# Shaping a minibinder for a probable uroporphyrin-III C-methyltransferase

Our target was a probable uroporphyrin-III C-methyltransferase.

Target sequence: MSDIRIARVYDDAESESRYRVLVDRLWPRGVKKDDLQFDRWDKEVAPSSELRKWFGHRAERFDEFAERYREELDSSEAPGALLDEAGDRPISLLIAAKDAEHNHAVVLKRYLEELAG

Starting binder: PSELVRKTADALVDIDETGDFDYAYSLLERITKAQAKAVAYEIINRFKNGEMTEAQLWDATYFNFEYFDDILSDAFMDKYDDEIYEAIKAAQ

Predicted structure:
Amino acid sequence: MSDIRIARVYDDAESESRYRVLVDRLWPRGVKKDDLQFDRWDKEVAPSSELRKWFGHRAERFDEFAERYREELDSSEAPGALLDEAGDRPISLLIAAKDAEHNHAVVLKRYLEELAG
Amino acid sequence: PSELVRKTADALVDIDETGDFDYAYSLLERITKAQAKAVAYEIINRFKNGEMTEAQLWDATYFNFEYFDDILSDAFMDKYDDEIYEAIKAAQ
Repeated sequence: MSDIRIARVYDDAESESRYRVLVDRLWPRGVKKDDLQFDRWDKEVAPSSELRKWFGHRAERFDEFAERYREELDSSEAPGALLDEAGDRPISLLIAAKDAEHNHAVVLKRYLEELAG
Repeated sequence: PSELVRKTADALVDIDETGDFDYAYSLLERITKAQAKAVAYEIINRFKNGEMTEAQLWDATYFNFEYFDDILSDAFMDKYDDEIYEAIKAAQ
């Protein structure tokens, strides 16, 4: 039912069948706007600036980060709007982050899967 | 440029090698919006002078802008990225 993948913008192969959404607040460094194919740049689903600064790329804080980010998503209409726009299409969550295990997209992917049922 | 601006640029340019986000963030939290812009210009000037790699340029800019994404305008960041692309092109 829900097919949600995480892809780094630097590694991703384009797919016309997938809903491709950039979920970073900041445009990926070193990627020209014309070189990235995406359906939407969704800044509203990204973690707040306060939470992101507190996390500070510190992997040991990831569990608490995940809990706090879920709380932000719970109070936001943005996750539901993302699913509504994607419809039945499989989703690619595009990110710049280097750490594949300790990034916000890991949390967002699980959240969207739960929300979609 | 001020000592704090230079130290902040130093920390950001080397961040991928050191992994010392605590130190870099300790500097970033002390600088103003005007100094964040000064850090950005310090970084690009060092690149133009051959003092860092293209990868270091993008990394240093990323963490500076990421920290200040709630106070630096998208217009400023887009214009600065255009200057980076021109600097890279000129370095070829």

Every structure and binding effect described here was predicted by computation, and none was measured in a laboratory.

## Helix 4 of the binder

The first mutant, Y62E, scored far below the starting design, our initial reference. The binder's Tyr62 had rested against the target's Leu26 and Arg29, and with glutamate there, the binder could not be placed reliably. An acid near arginine may sound attractive, but the ring's broad surface probably mattered more.

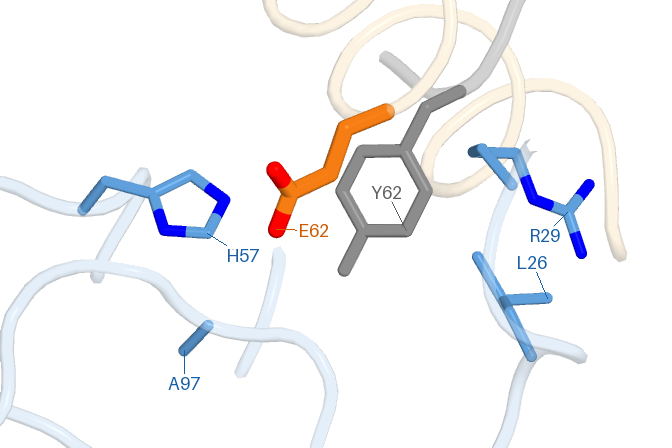
Y62E is shown with the old side chain in gray, the new one in orange, and target residues Leu26, Arg29, His57 and Ala97 in blue. Here and below, any dashes link polar atoms that lie close in one sampled model; the text goes by what most predictions agree on, which may be fewer bonds.

Next door, F63M was predicted to bind far more weakly. Phe63 had leaned on the target's His57, and the methionine version had no dependable pose. Both side chains are hydrophobic, so the histidine may have favored a flat, rigid partner.

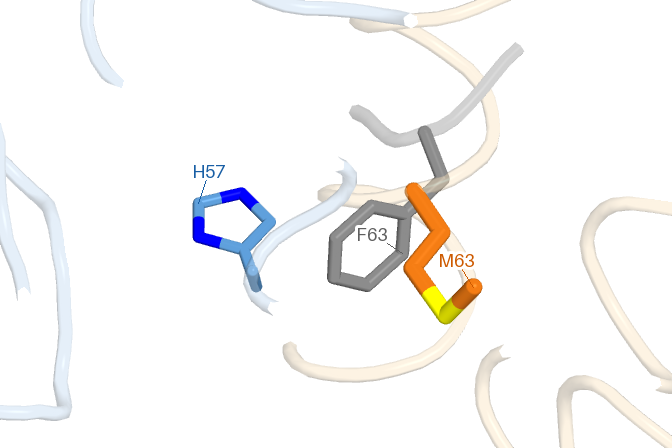
F63M is shown beside the target's His57.

E66R, one turn along, came out far behind in the prediction. Glu66 had hydrogen-bonded to the target's His57 and met Arg52 through packing and a backbone hydrogen bond. Arginine left the binder's placement uncertain, plausibly because it brought positive charge to an already basic surface.

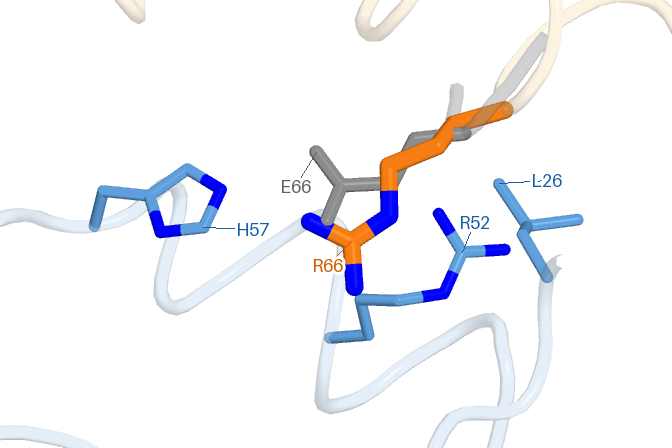
E66R appears with target residues Leu26, Arg52 and His57.

The Y67K swap was predicted to destabilize the complex severely. Tyr67 had lain against the target's Lys53 and made a backbone hydrogen bond to it. No convincing pose emerged with lysine, which perhaps sacrificed ring packing while setting like charges together.

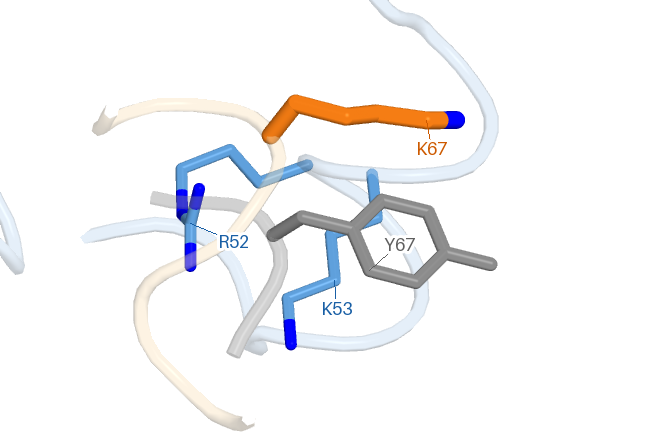
Y67K is drawn near the target's Arg52 and Lys53.

Back at position 66, E66W scored below the reference. Tryptophan kept the backbone bond to the target's Arg52 and packed against Leu26, Arg52, Gly56 and His57. However, the hydrogen bond to His57 disappeared, and the binder's Tyr25 lost the target's Lys53. A neutral ring seemed easier to tolerate than arginine, yet its wider packing apparently could not replace glutamate's polar interactions.

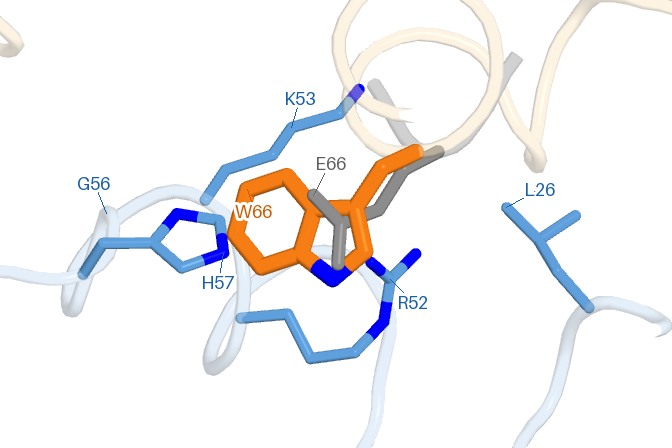
E66W sits among target residues Leu26, Arg52, Lys53, Gly56 and His57.

## Across helices 4 and 5

In helix 5, D81E was predicted to impair binding greatly. Asp81 had formed a salt bridge with the target's Arg29. Glutamate kept the charge and added only a methylene group, yet no trustworthy pose resulted. The contacts did not explain so large an effect.

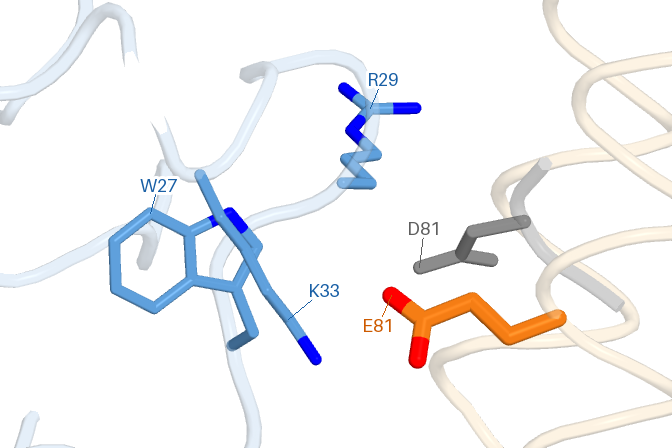
D81E is shown with the target's Trp27, Arg29 and Lys33.

On helix 4, Y67E scored far below the reference. Glutamate might have paired with the target's Lys53, where tyrosine had packed, but the binder found no reliable position. With either charge faring badly here, the likely requirement was the ring itself.

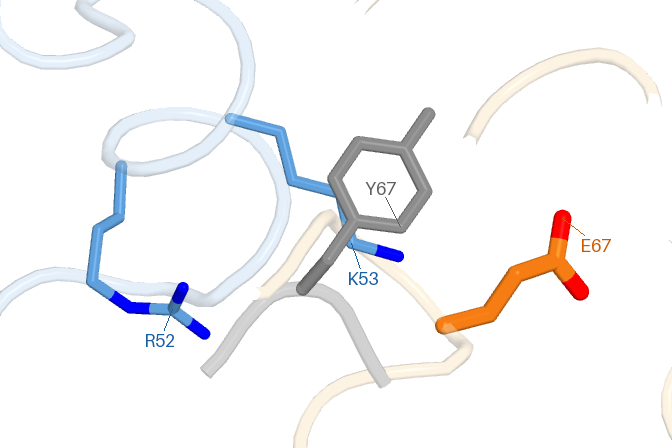
The Y67E mutant is laid onto the reference pose, beside the target's Arg52 and Lys53.

With W58A, earlier in that helix, the binder was predicted to bind more weakly. Trp58 had covered the target's Arg29 and Gly30, whereas alanine held no lasting contact. The binder's Tyr62 left Leu26 and Arg29 for the target's Ala96, and its Tyr25 lost Lys53. New packing of binder Asp16 on target Lys98, and binder Thr61 on Arg29, apparently did not make up for the missing indole.

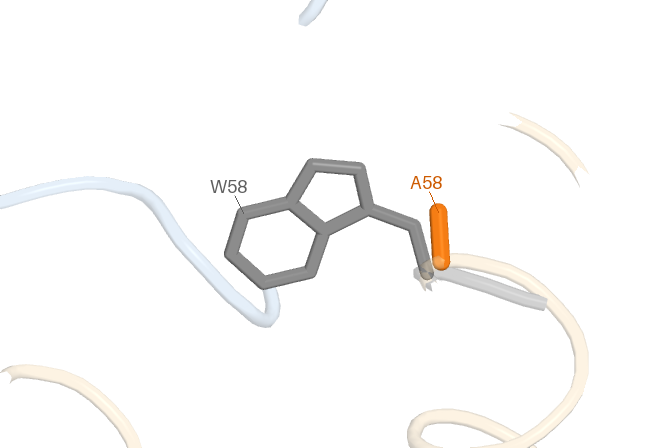
W58A is shown with the old binder laid onto the new pose and no target residue near enough to draw.

Y85W, in helix 5, was predicted to improve binding and became the new reference. Tyr85 had hydrogen-bonded to the target backbone at Val31 and Lys32 while packing against Lys32. Tryptophan gave up those bonds and lay across Gly30 and Lys32, suggesting that this loop rewarded a broader ring more than a hydroxyl.

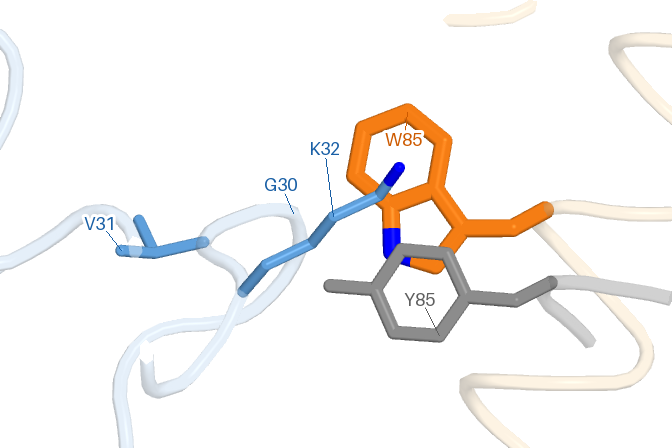
Y85W appears alongside target residues Gly30, Val31 and Lys32.

On that background, M77W came out far behind in the prediction. Met77, also in helix 5, had nestled against the target's Leu26, but tryptophan only grazed Arg29. The binder's Tyr62 lost Leu26 too, its Tyr25 lost Lys53, and its Asp69 shifted its packing from the target's Arg25 to Leu26. Although binder Glu66 gained a salt bridge to Arg52, the bulky ring seemed to disturb the surrounding fit.

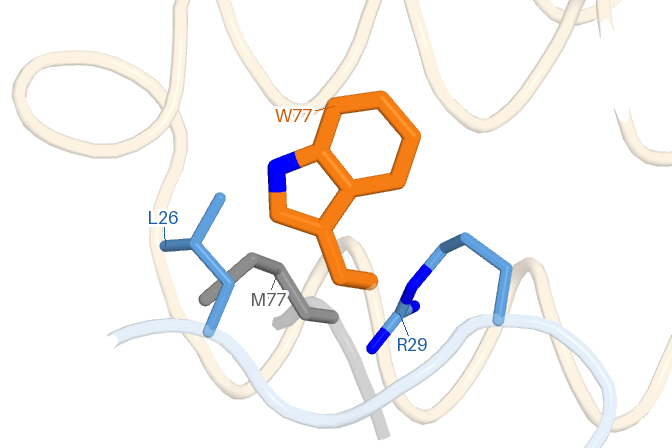
M77W is drawn with the target's Leu26 and Arg29.

The charge reversal D81R scored above the reference and was carried forward with Y85W. Aspartate's salt bridge to the target's Arg29 gave way to arginine packing on Trp27. Meanwhile, the binder's Asp59 switched its salt bridge from Lys98 to Arg29, its Glu66 moved its packing from Arg52 to Leu26, and its Trp85 gained Val31. Arginine can lie flat against an aromatic ring, which may explain why it suited this position better than either acid.

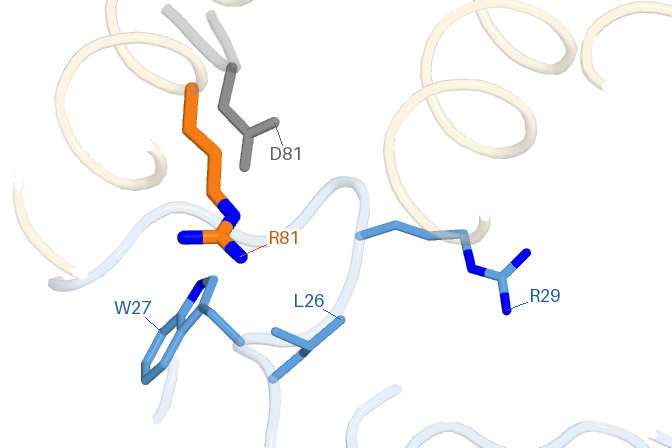
D81R is shown near target residues Leu26, Trp27 and Arg29.

## Around the target's Leu26 and Arg29

F65D, in helix 4, was predicted to destabilize the complex greatly. Phe65 only brushed the target's Leu26 in this reference, as did aspartate. The losses lay elsewhere: binder Met77 came off Leu26, and binder Tyr25 came off Lys53. The phenylalanine may therefore have supported nearby hydrophobic packing in a way that a small acid could not.

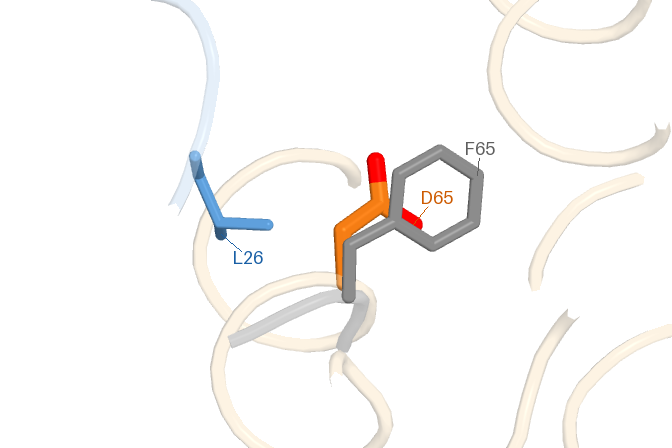
F65D appears beside the target's Leu26.

M77W returned, now alongside Arg81, and was predicted to bind far more weakly. Methionine's packing against the target's Leu26 was replaced by a glancing contact with Trp27, although binder Asp69 picked up Leu26. In both backgrounds, a slim, flexible side chain appeared to fit better.

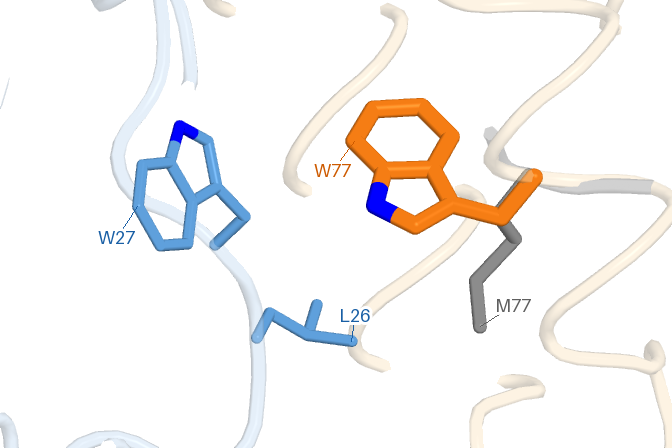
M77W is shown with target residues Leu26 and Trp27.

Over in helix 1, D16E came out ahead in the prediction and joined the reference. Asp16 had formed a salt bridge with the target's Lys98, whereas Glu16 paired with Arg29. The extra methylene presumably let the same charge reach a more favorable partner.

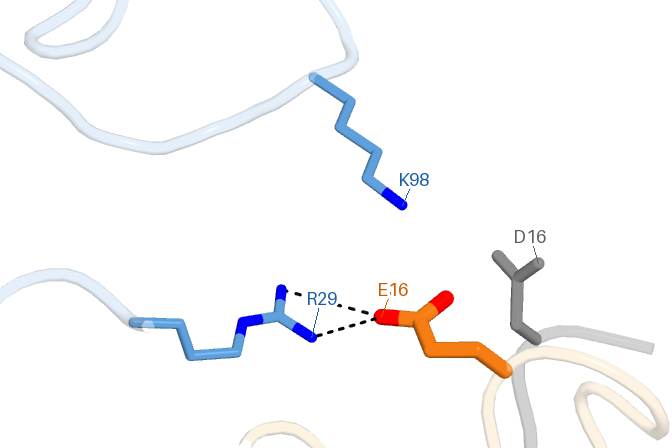
D16E is drawn with the target's Arg29 and Lys98.

Y62Q, back in helix 4, scored far below this reference. Tyrosine had still been packing against the target's Leu26 and Arg29, and glutamine gave no credible pose. Since a neutral replacement also fared badly, the earlier trouble with glutamate probably went beyond charge to the loss of the ring.

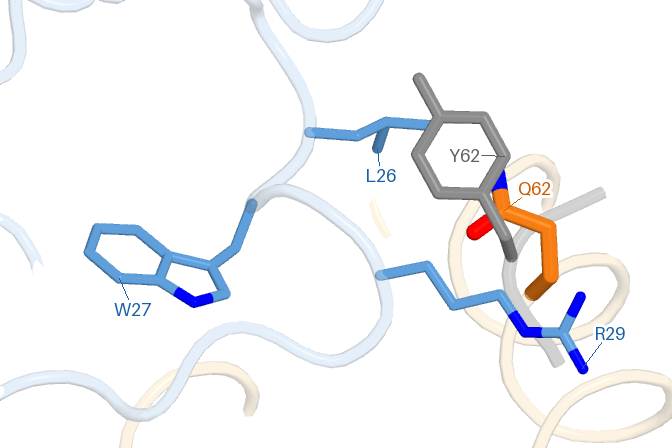
Y62Q appears with target residues Leu26, Trp27 and Arg29.

## Facing the target's Ser49 to Lys53

In the loop between binder helices 4 and 5, D70N was predicted to impair binding severely. Asp70 had touched the target's Ser49 and formed a salt bridge with Lys53. Asparagine has nearly the same shape, yet it left the pose uncertain, which pointed to the negative charge as the important feature.

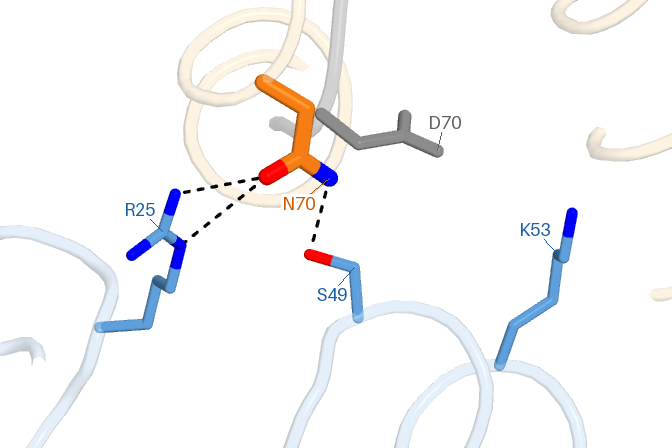
D70N is shown near the target's Arg25, Ser49 and Lys53.

The neighboring swap, D69P, came out behind in the prediction. Asp69 had made a salt bridge to the target's Arg52, a hydrogen bond to Ser49, and both packing and a backbone bond with Arg25. Proline, lacking a carboxylate and a backbone NH, kept only the packing. Binder Asp70 also traded its Lys53 bridge and Ser49 packing for a hydrogen bond to Ser49. A bridge gained between binder Asp78 and target Lys33 seemingly could not compensate.

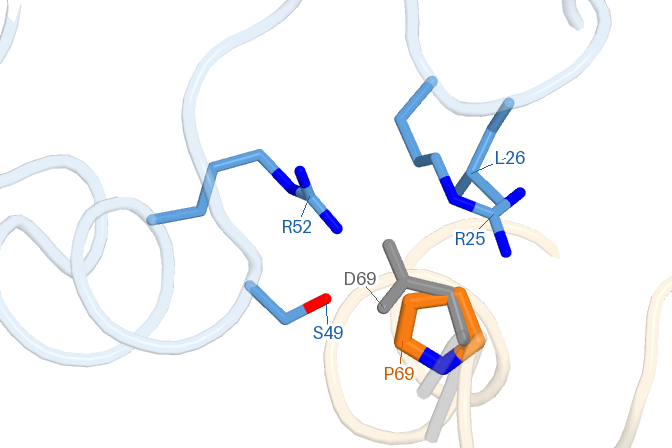
D69P sits among target residues Arg25, Leu26, Ser49 and Arg52.

With Y67Q in helix 4, the binder scored far below the reference. Glutamine still packed against the target's Lys53, but the backbone hydrogen bond was gone. Binder Phe21 also lost the target's His57, and binder Phe63 lost Arg29. Taken with the lysine and glutamate mutants, this suggested that tyrosine helped seat the wider interface.

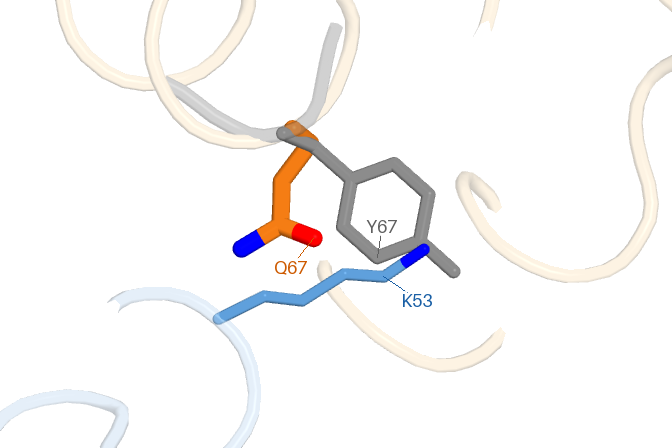
Y67Q is drawn beside the target's Lys53.

## The whole interface

The best design carried D16E, D81R and Y85W, and it was predicted to bind far more tightly than the start.

Final binder: PSELVRKTADALVDIEETGDFDYAYSLLERITKAQAKAVAYEIINRFKNGEMTEAQLWDATYFNFEYFDDILSDAFMDKYRDEIWEAIKAAQ

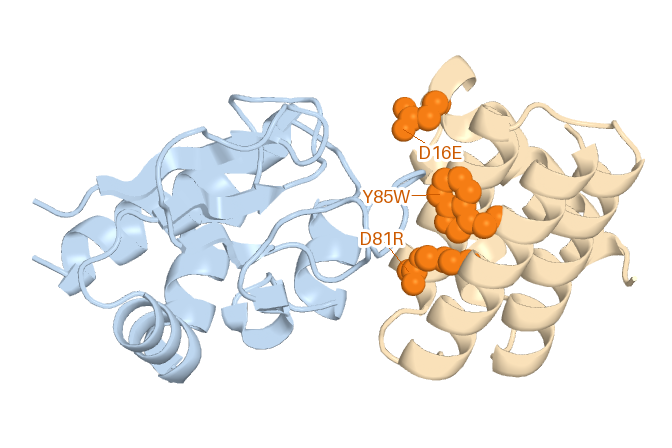
The final complex shows the target in pale blue and the binder in pale orange, with the D16E, D81R and Y85W side chains as orange spheres.

So what did this target want? The predictions favored an aromatic face on binder helix 4: Trp58 against the target's Arg29 and Gly30, Tyr62 and Phe65 by Leu26, Phe63 at His57, and Tyr67 along Lys53. On helix 5, they preferred flexible Met77 against the target's Leu26, Arg81 on Trp27, and broad Trp85 across Gly30 to Lys32.

Around that packing, they favored well-placed binder acids: Glu16 reaching the target's Arg29, Glu66 bonding to His57, and Asp69 and Asp70 pairing with Arg52 and Lys53. They disfavored removing helix 4's rings, putting tryptophan at 77, or replacing the acids at 66, 69 and 70. Basic as this target surface was, they also disfavored acids at 62, 65 and 67, and glutamate at 81.